Designing a minibinder against a putative dehydrogenase

A surface that mixes charged, polar and greasy groups is awkward to bind. Covering a hydrocarbon patch releases water favorably, but covering a charge or a backbone carbonyl is costly unless the binder supplies a partner. This site, on a putative dehydrogenase from Alphaproteobacteria, poses that problem across helices, loops and a short stretch of strand.

Target sequence: MNKTGTNCLTDKDFSQSVSYAVNKTVNKDQQKGQQTLMNMFRVACLGAGYFAQFHFDAWQRAEQAELVAVGDKEVTKAEAAGVAAFGDLDEMITATQPDILDVILPPDQHADAIRTAIKRNIRTVICQKPFCRSRAEAQTITAAAADAGLQLIIHENFRFQPWYQLMKEQLQTGAVGIPYQFHFSLRPNDGRGKDAYLSRQPYFQTMPQFLVHETAIHFLDVFTFLFGRPDTVYADLQKRNPVIAGEDAGHILLGYDDGKRAIFDGNRLADHKADNHRLTMGEALLEGSAASLSLNGFGEVTQRLNGSTDSQLLLSPQKWAGFGGDCVYRLTQHILHCLAAGKRPANTAQDYLRLLALEELVYQSAETGQRLRVAL

Starting binder, 70 residues: MTHLEKIAEARKKFDKDLKGKTPDEAEEYLDNYDIEDETDATVLYKALRRNVGAELWGLLKGKVYRIKKQ

The two are predicted to dock like this:
Amino acid sequence: MNKTGTNCLTDKDFSQSVSYAVNKTVNKDQQKGQQTLMNMFRVACLGAGYFAQFHFDAWQRAEQAELVAVGDKEVTKAEAAGVAAFGDLDEMITATQPDILDVILPPDQHADAIRTAIKRNIRTVICQKPFCRSRAEAQTITAAAADAGLQLIIHENFRFQPWYQLMKEQLQTGAVGIPYQFHFSLRPNDGRGKDAYLSRQPYFQTMPQFLVHETAIHFLDVFTFLFGRPDTVYADLQKRNPVIAGEDAGHILLGYDDGKRAIFDGNRLADHKADNHRLTMGEALLEGSAASLSLNGFGEVTQRLNGSTDSQLLLSPQKWAGFGGDCVYRLTQHILHCLAAGKRPANTAQDYLRLLALEELVYQSAETGQRLRVAL
Amino acid sequence: MTHLEKIAEARKKFDKDLKGKTPDEAEEYLDNYDIEDETDATVLYKALRRNVGAELWGLLKGKVYRIKKQ
């Protein structure tokens, strides 16, 4: 990277307002600059736990947003982001008047934070998954947000991972032909032994609904992103490690009336080849009449034409920033682009309620042993 | 040092370096600063907006564009 010191004369003409009327191009650039600054979204984050760092990073990297505040009951955690820190949500809103409130709290605190945002006339809220204590609470707060004209978005970020974005593009261009099946194997290698999860996420041991509610719901979203809303659900769930309260392994089969299938094949005790087991958390295979696409634990996507032993690289492994191929940043950019353009983002609270309904059917199917129809 | 810590340090550095500068002084700062990547440029752009005003962001984007062409 070379320094641009030799461009001083042009910069001086542009920076010195007297020469402003001399060049239409220079005037247009400065007008665009002012318009961009006038469209800068003011963002406040509520919560400064472990995952919040990916949110702070994404907001600070986003050109259209200014992270103006972080709030946490433990103010010293909020101070680590290097912006104004607050111990109280109402105080933070009063002091900074954000356009966007990003709620990065445990589920039992989501509804109260959103109610405060409604009361304080915040226009946009982004809320972390797994959205509220229950589907019923999520339905209530979604309706309240809608009644207040508050745009409520759920931070479901897996579909924004670069390998799933690539696969969607390949489906749209017809690159696999008629799609038959999408299979994801979850193999994070973290579920063995009496001490499983205790070092980083000890609450995993006590969740009564664990694998599906905490993890597989991300892949239910990926399946709906790639193949659309399913027509049927079948699930077979199990508890393999005796130290956990819920389930840590199982299969979910989503059926489509046109014959497609989407399969979640999860086992937290099992492994996959990866340097970072949290990058893709496993492996995937998308199969169609013309070709297949494979995802490995390094974020690599390859295509194999049917009948061929050769594969072509479509996405090489990279050192992405952030979480999951930089998906927090990608989601953040999607939201900002939609808000700036007046467009509906992909992951509204209404969209997420449909995922929660689908998740409920997964547990019902596992409990009864029956394949269930997905209601409208 | 984590990625977030790098951003926080850069933000503090740029705010300190740019505080109280006139547009001419800020332009000289830009001419002498070696932008490392798009994230670095974005943090600097926001610091210019906070400390100096909007009129310089177009020039900074031009510098970022040249980095991307490498």

The binder meets the target mainly through its first and third helices. Every structure and binding effect here comes from calculation, not experiment. Each variant is compared with the parent, meaning the best design up to that point.

1. Q: I'm deciding whether to order the L60E variant. Is it predicted to bind better or worse than the starting binder? A: Better; modelled binding improves. Binder position 60, in the first strand, has no steady target contact as either leucine or glutamate. The pose shifts: binder L59 comes to rest against target E63, while binder W57 leaves target T36 and binder K61 loses its salt bridge to E63. These exchanges do not clearly explain the gain, though glutamate may suit a water-exposed position better than leucine. L60E is carried forward.

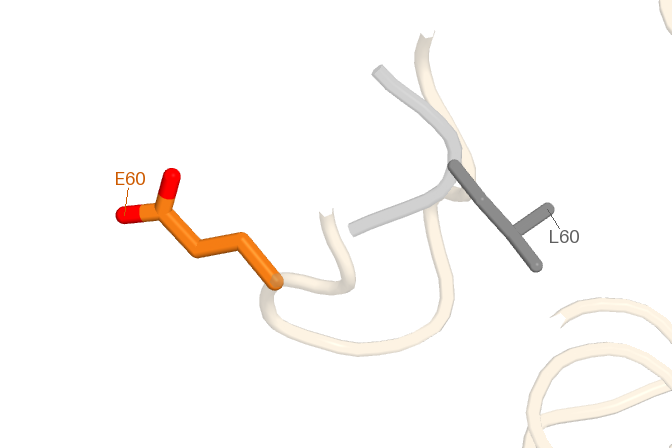
Binder edit L60E, with the old side chain in gray and the new one in orange; target residues are blue in the close-ups, but none is near enough to appear here. Each close-up shows one of several predicted models, with close polar atoms joined by dashes; the text goes by what most predictions agree on, which may be fewer bonds.

2. Q: Does R49Q+E55D reduce the binder's predicted affinity? A: Yes, it seems to decrease. Binder position 49, in the third helix, lies against target M40 as either arginine or glutamine. In a binder loop, E55 has no steady contact, whereas the shorter D55 touches target L37. Losing arginine's length and charge could matter, as could putting a carboxylate beside a leucine, but the two edits cannot be separated. The parent stays.

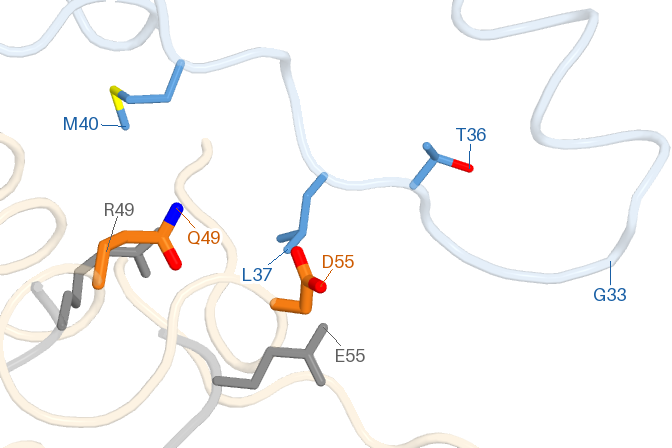
Binder edits R49Q+E55D, with target G33, T36, L37 and M40.

3. Q: If I7F+E55M were made, would you expect a stronger or weaker binder? A: Much weaker, by prediction. In the parent, I7 in the first helix sits against target Q60, and E55 has no steady partner. The variant has no reliable bound arrangement, so its contacts cannot be read. A rigid phenyl ring may crowd the space that isoleucine fills, or the loop may tolerate a nonpolar methionine poorly. Neither edit is kept.

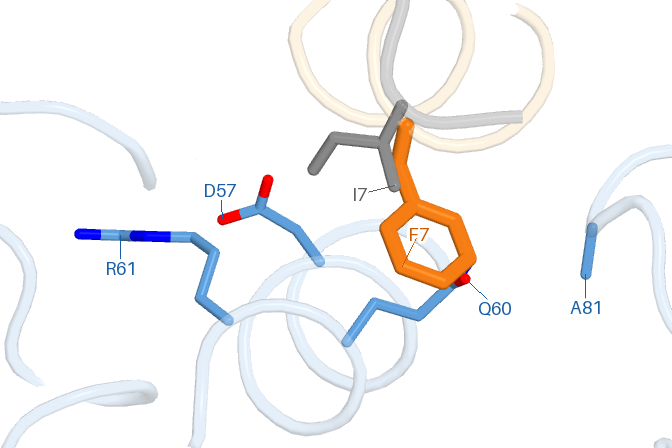
I7F in the binder, overlaid on the parent's pose, with target D57, Q60, R61 and A81.

4. Q: Could you tell me whether T39D is likely to hurt the interaction? A: No, the calculation suggests it should help. Binder T39, in the third helix, lies against target R61. Aspartate keeps that contact and adds a salt bridge, plausibly giving the arginine the countercharge that threonine cannot. The pose also adjusts: binder H3 reaches target A321, and binder L4 trades target F56 for F54 and D57. T39D joins the parent.

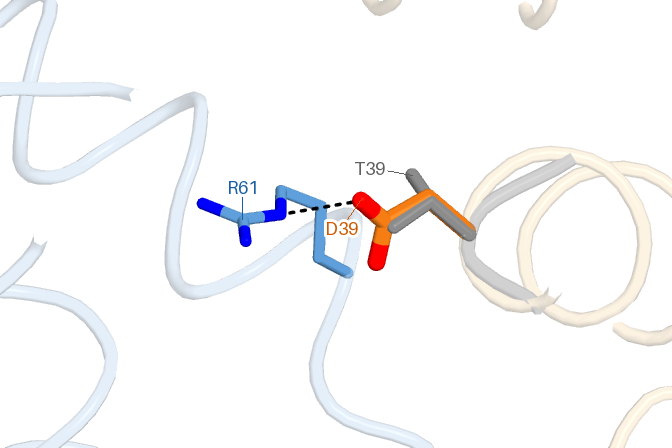
Binder edit T39D beside target R61, with the old binder laid onto the new pose.

5. Q: What is the net effect on predicted binding when the parent is given E55L? A: A large net loss. In the current parent, binder E55 rests against target L37, so leucine might look like a natural partner. Yet the variant settles into no dependable pose. Together with the variant containing E55M, this suggests that the loop does poorly with a nonpolar side chain here, whatever its nearest neighbor. E55 stays.

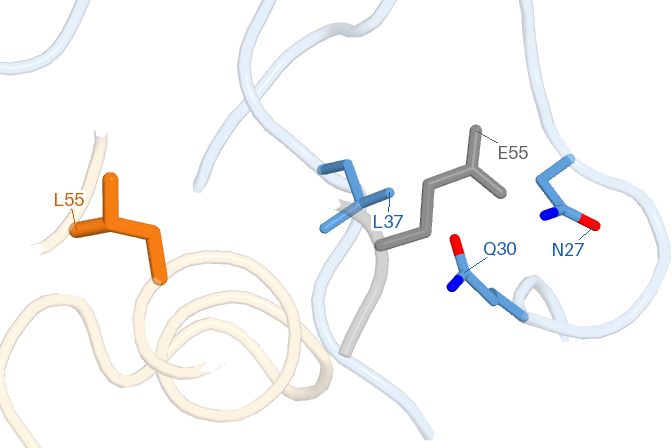
Binder edit E55L, overlaid on the parent's pose, with target N27, Q30 and L37.

6. Q: I'm considering the E9K variant. Is it expected to bind better or worse than the parent? A: Neither; modelled binding is about the same. Binder position 9 belongs to the first helix but has no steady target contact with either side chain. Although the pose shifts, reversing the charge makes little difference, presumably because both residues face water. The parent keeps E9.

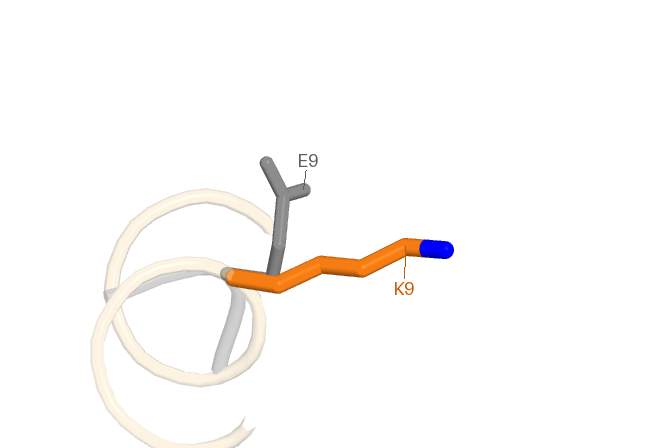
Binder edit E9K, with no target residue close enough to be drawn.

7. Q: Does D39N+L59E reduce computed affinity for the target? A: Yes, it appears to fall. Binder N39 still touches target R61, but a neutral hydrogen bond replaces the salt bridge. In the binder's first strand, E59 lies against target E63 as leucine did, now bringing like charges together. The pose shifts and binder K46 gains contact with E63. Both edits look electrostatically unfavorable, though their shares of the loss are unknown. Both are dropped.

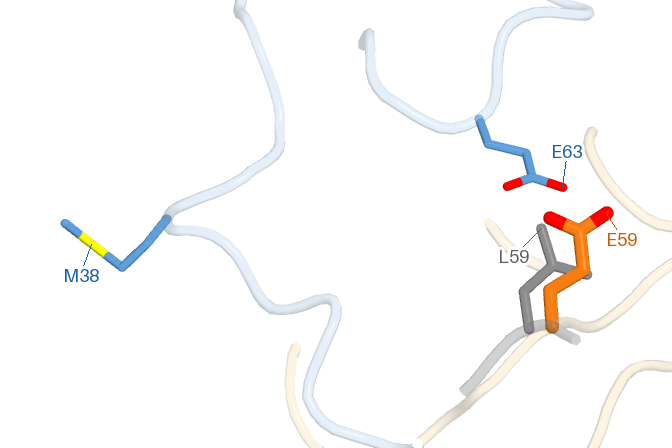
L59E in the binder, with target M38 and E63.

8. Q: With T42Y+K61I, would you call the modelled binder stronger or weaker? A: Far weaker. Binder T42, in the third helix, fits against target R61 and E63, while binder K61, in a loop, has no steady contact in the parent. No convincing complex emerges for the variant. Tyrosine may be too big for the space threonine occupies, but replacing a charged loop residue with isoleucine could also contribute. The parent is unchanged.

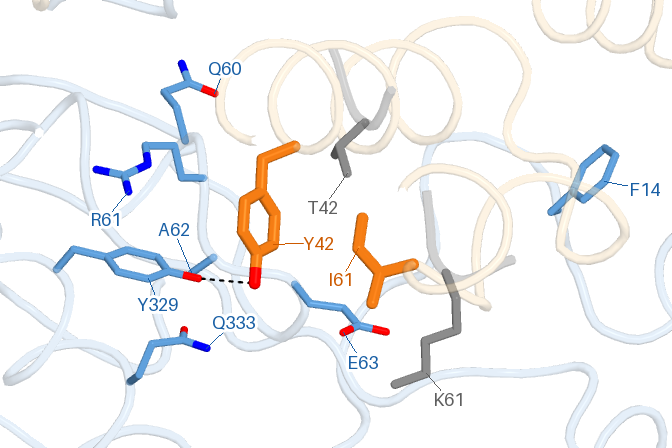
Binder edits T42Y+K61I, with target residues including Q60, R61, A62 and E63.

9. Q: Would you let me know whether A8L+Q70E is likely to hurt the interaction? A: No, it is predicted to help. Binder A8, in the first helix, makes no steady contact, whereas leucine reaches target Q60, A81 and G82. Position 70, at the binder's end, has no steady partner before or after. As the pose shifts, binder H3 packs against target D57, and binder L4 returns from target F54 to F56 and gains a backbone hydrogen bond to D57. Binder R11 gives up its hydrogen bond to the backbone of target L67. The added leucine packing is the likelier cause, though this pair alone cannot establish that. Both edits are carried forward.

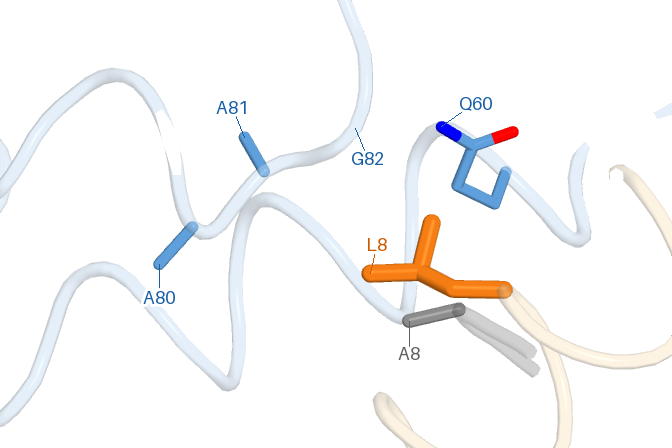
A8L in the binder, with target Q60, A80, A81 and G82.

10. Q: What does I7M+R49Y do to binding overall? A: It brings a large predicted loss. Binder I7 touches target Q60 and R61, but methionine retains only R61. Binder Y49 lies against target M40 as arginine did, while nearby binder Y45 loses target M38. Flexible methionine may fill its space less well than branched isoleucine, and the new ring may disturb packing along the third helix. Neither edit is tested alone, and neither is kept.

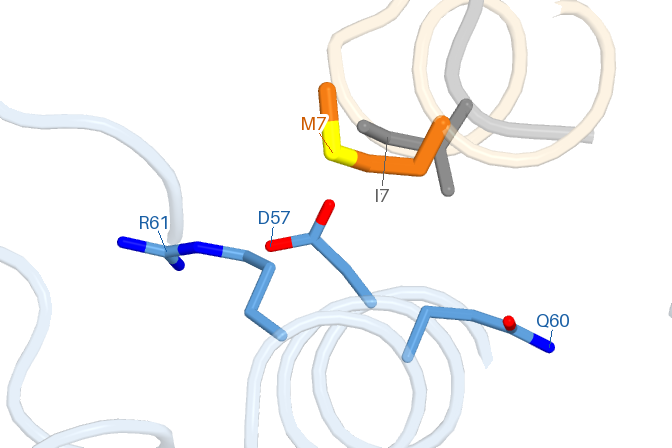
I7M in the binder, with target D57, Q60 and R61.

11. Q: Suppose I order the Y45L variant. Should I expect better or worse binding than the parent's? A: Worse; computed binding drops. Binder Y45, in the third helix, rests on target M38, whereas leucine contacts E63 instead. In the shifted pose, binder R49 gains a salt bridge to E63, but binder K46 loses target M40. An aromatic ring probably suits the methionine-bearing loop better, and the new charge pair does not appear to compensate. Y45 stays.

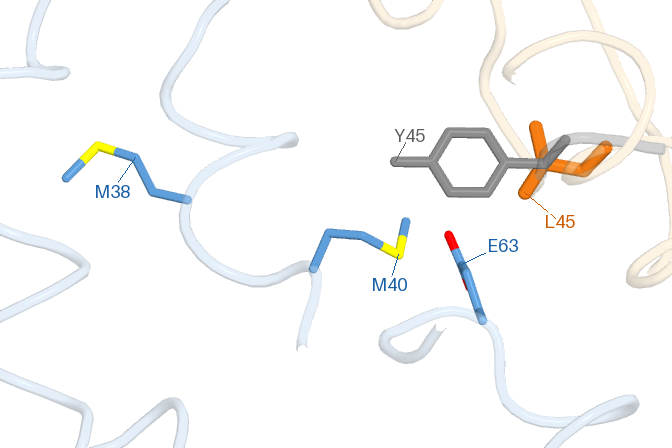
Binder edit Y45L, with target M38, M40 and E63.

12. Q: Does L8A reduce the binder's predicted affinity? A: Yes, it seems to fall sharply. Alanine at binder position 8 loses the contacts with target Q60, A81 and G82. The pose shifts, binder L4 loses its backbone hydrogen bond to target D57, and binder R11 regains its bond to the L67 backbone. Because E70 remains, this reversal isolates the leucine and supports crediting it with the gain in variant 9, probably through covering a patch that a methyl group cannot reach. L8 is retained.

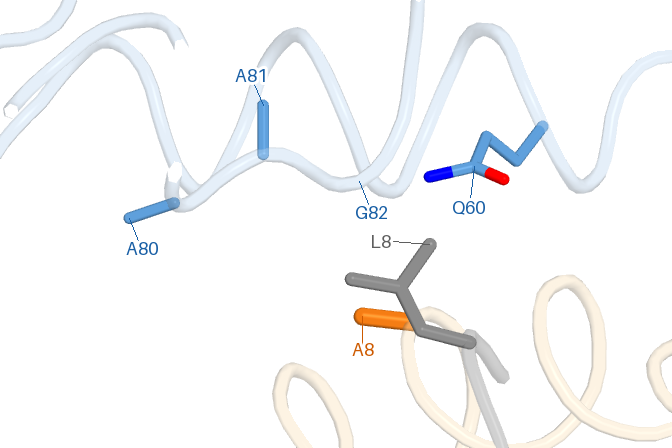
Binder edit L8A, with target Q60, A80, A81 and G82.

13. Q: If R11T+K61Q were made, would the binder be stronger or weaker? A: Weaker, in the model. Binder R11 extends from the first helix to hydrogen-bond with target Q60 and form a salt bridge with E66. Short, neutral threonine does neither. Binder position 61 has no steady contact as lysine or glutamine. The pose moves, costing the packing of binder L8, K46 and R50 on target Q60, M40 and E66, respectively. Losing arginine is the more evident explanation, although K61Q cannot be excluded. The parent stands.

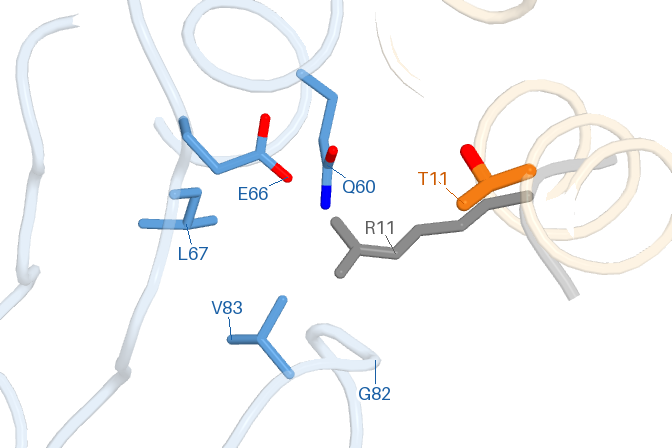
R11T in the binder, with target Q60, E66, L67, G82 and V83.

14. Q: Could you say whether K46V is likely to hurt the interaction? A: Yes, it is predicted to hurt it badly. Binder K46, in the third helix, lies along target M40 and hydrogen-bonds to the backbone of W59, Q60, A62 and A65. Its ammonium group seems to cap the carbonyls where the target helix ends. Valine has neither the reach nor the donor group, and the variant yields no trustworthy pose. K46 stays.

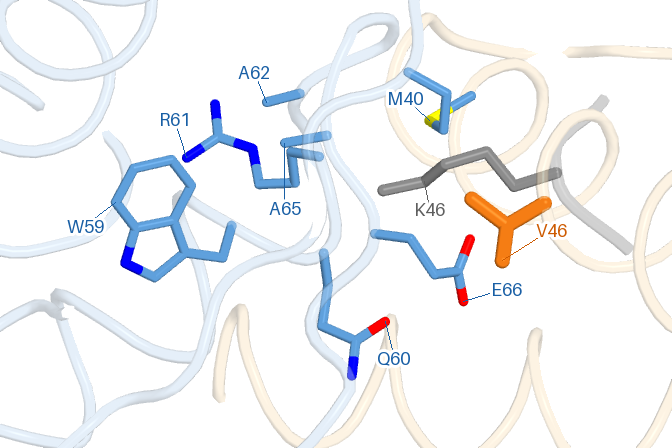
Binder edit K46V, overlaid on the parent's pose, with target residues including M40, W59, Q60, A62 and A65.

15. Q: What is the net effect of E60I on modelled binding? A: A large net loss. Binder E60 only grazes target Q35, yet with isoleucine the complex has no well-defined arrangement. So slight a contact does not explain the result. Glutamate outperforms both leucine and isoleucine here, which suggests a preference for a polar or acidic surface on this strand. E60 is kept.

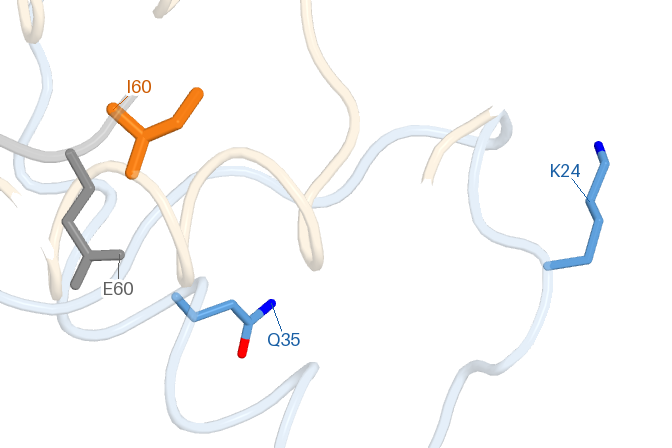
Binder edit E60I, with target K24 and Q35.

The best design overall is variant 9, carrying A8L+T39D+L60E+Q70E. It is predicted to bind far better than the starting binder, with a confidently modelled interface.

Final binder: MTHLEKILEARKKFDKDLKGKTPDEAEEYLDNYDIEDEDDATVLYKALRRNVGAELWGLEKGKVYRIKKE

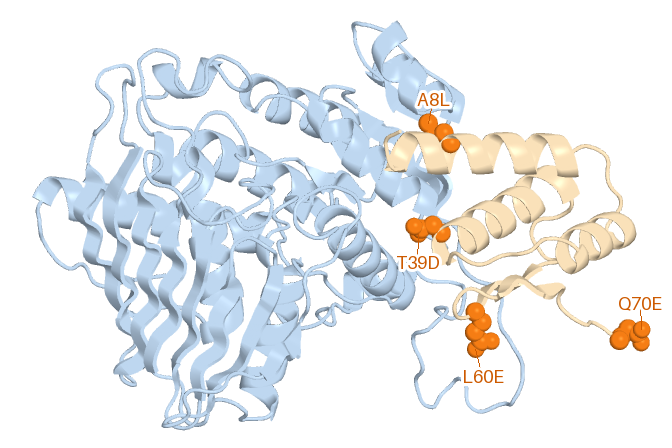
The whole final complex, with the target pale blue, the binder pale orange and side chains that differ from the start shown as orange spheres.

The predictions favor a binder that combines snug packing with well-placed charges. On the first helix, H3 and L4 meet the target around D57, I7 lies against Q60 and R61, and position 8 needs leucine's reach toward A81 and G82. On the third helix, the strongest case is for a long hydrogen-bond donor at 46, where lysine meets the target backbone. An acid at 39 suits target R61, and an aromatic ring at 45 suits target M38. Binder R11 and R50 pair with target E66, although R50 is never varied.

The predictions argue against shortening binder L8 or K46, and against nonpolar replacements for E55 or E60, even though those glutamates make little contact. Evidence from paired edits, which is less certain, favors keeping I7, R11, a small residue at 42 and R49, and avoiding an acid at binder position 59 beside target E63.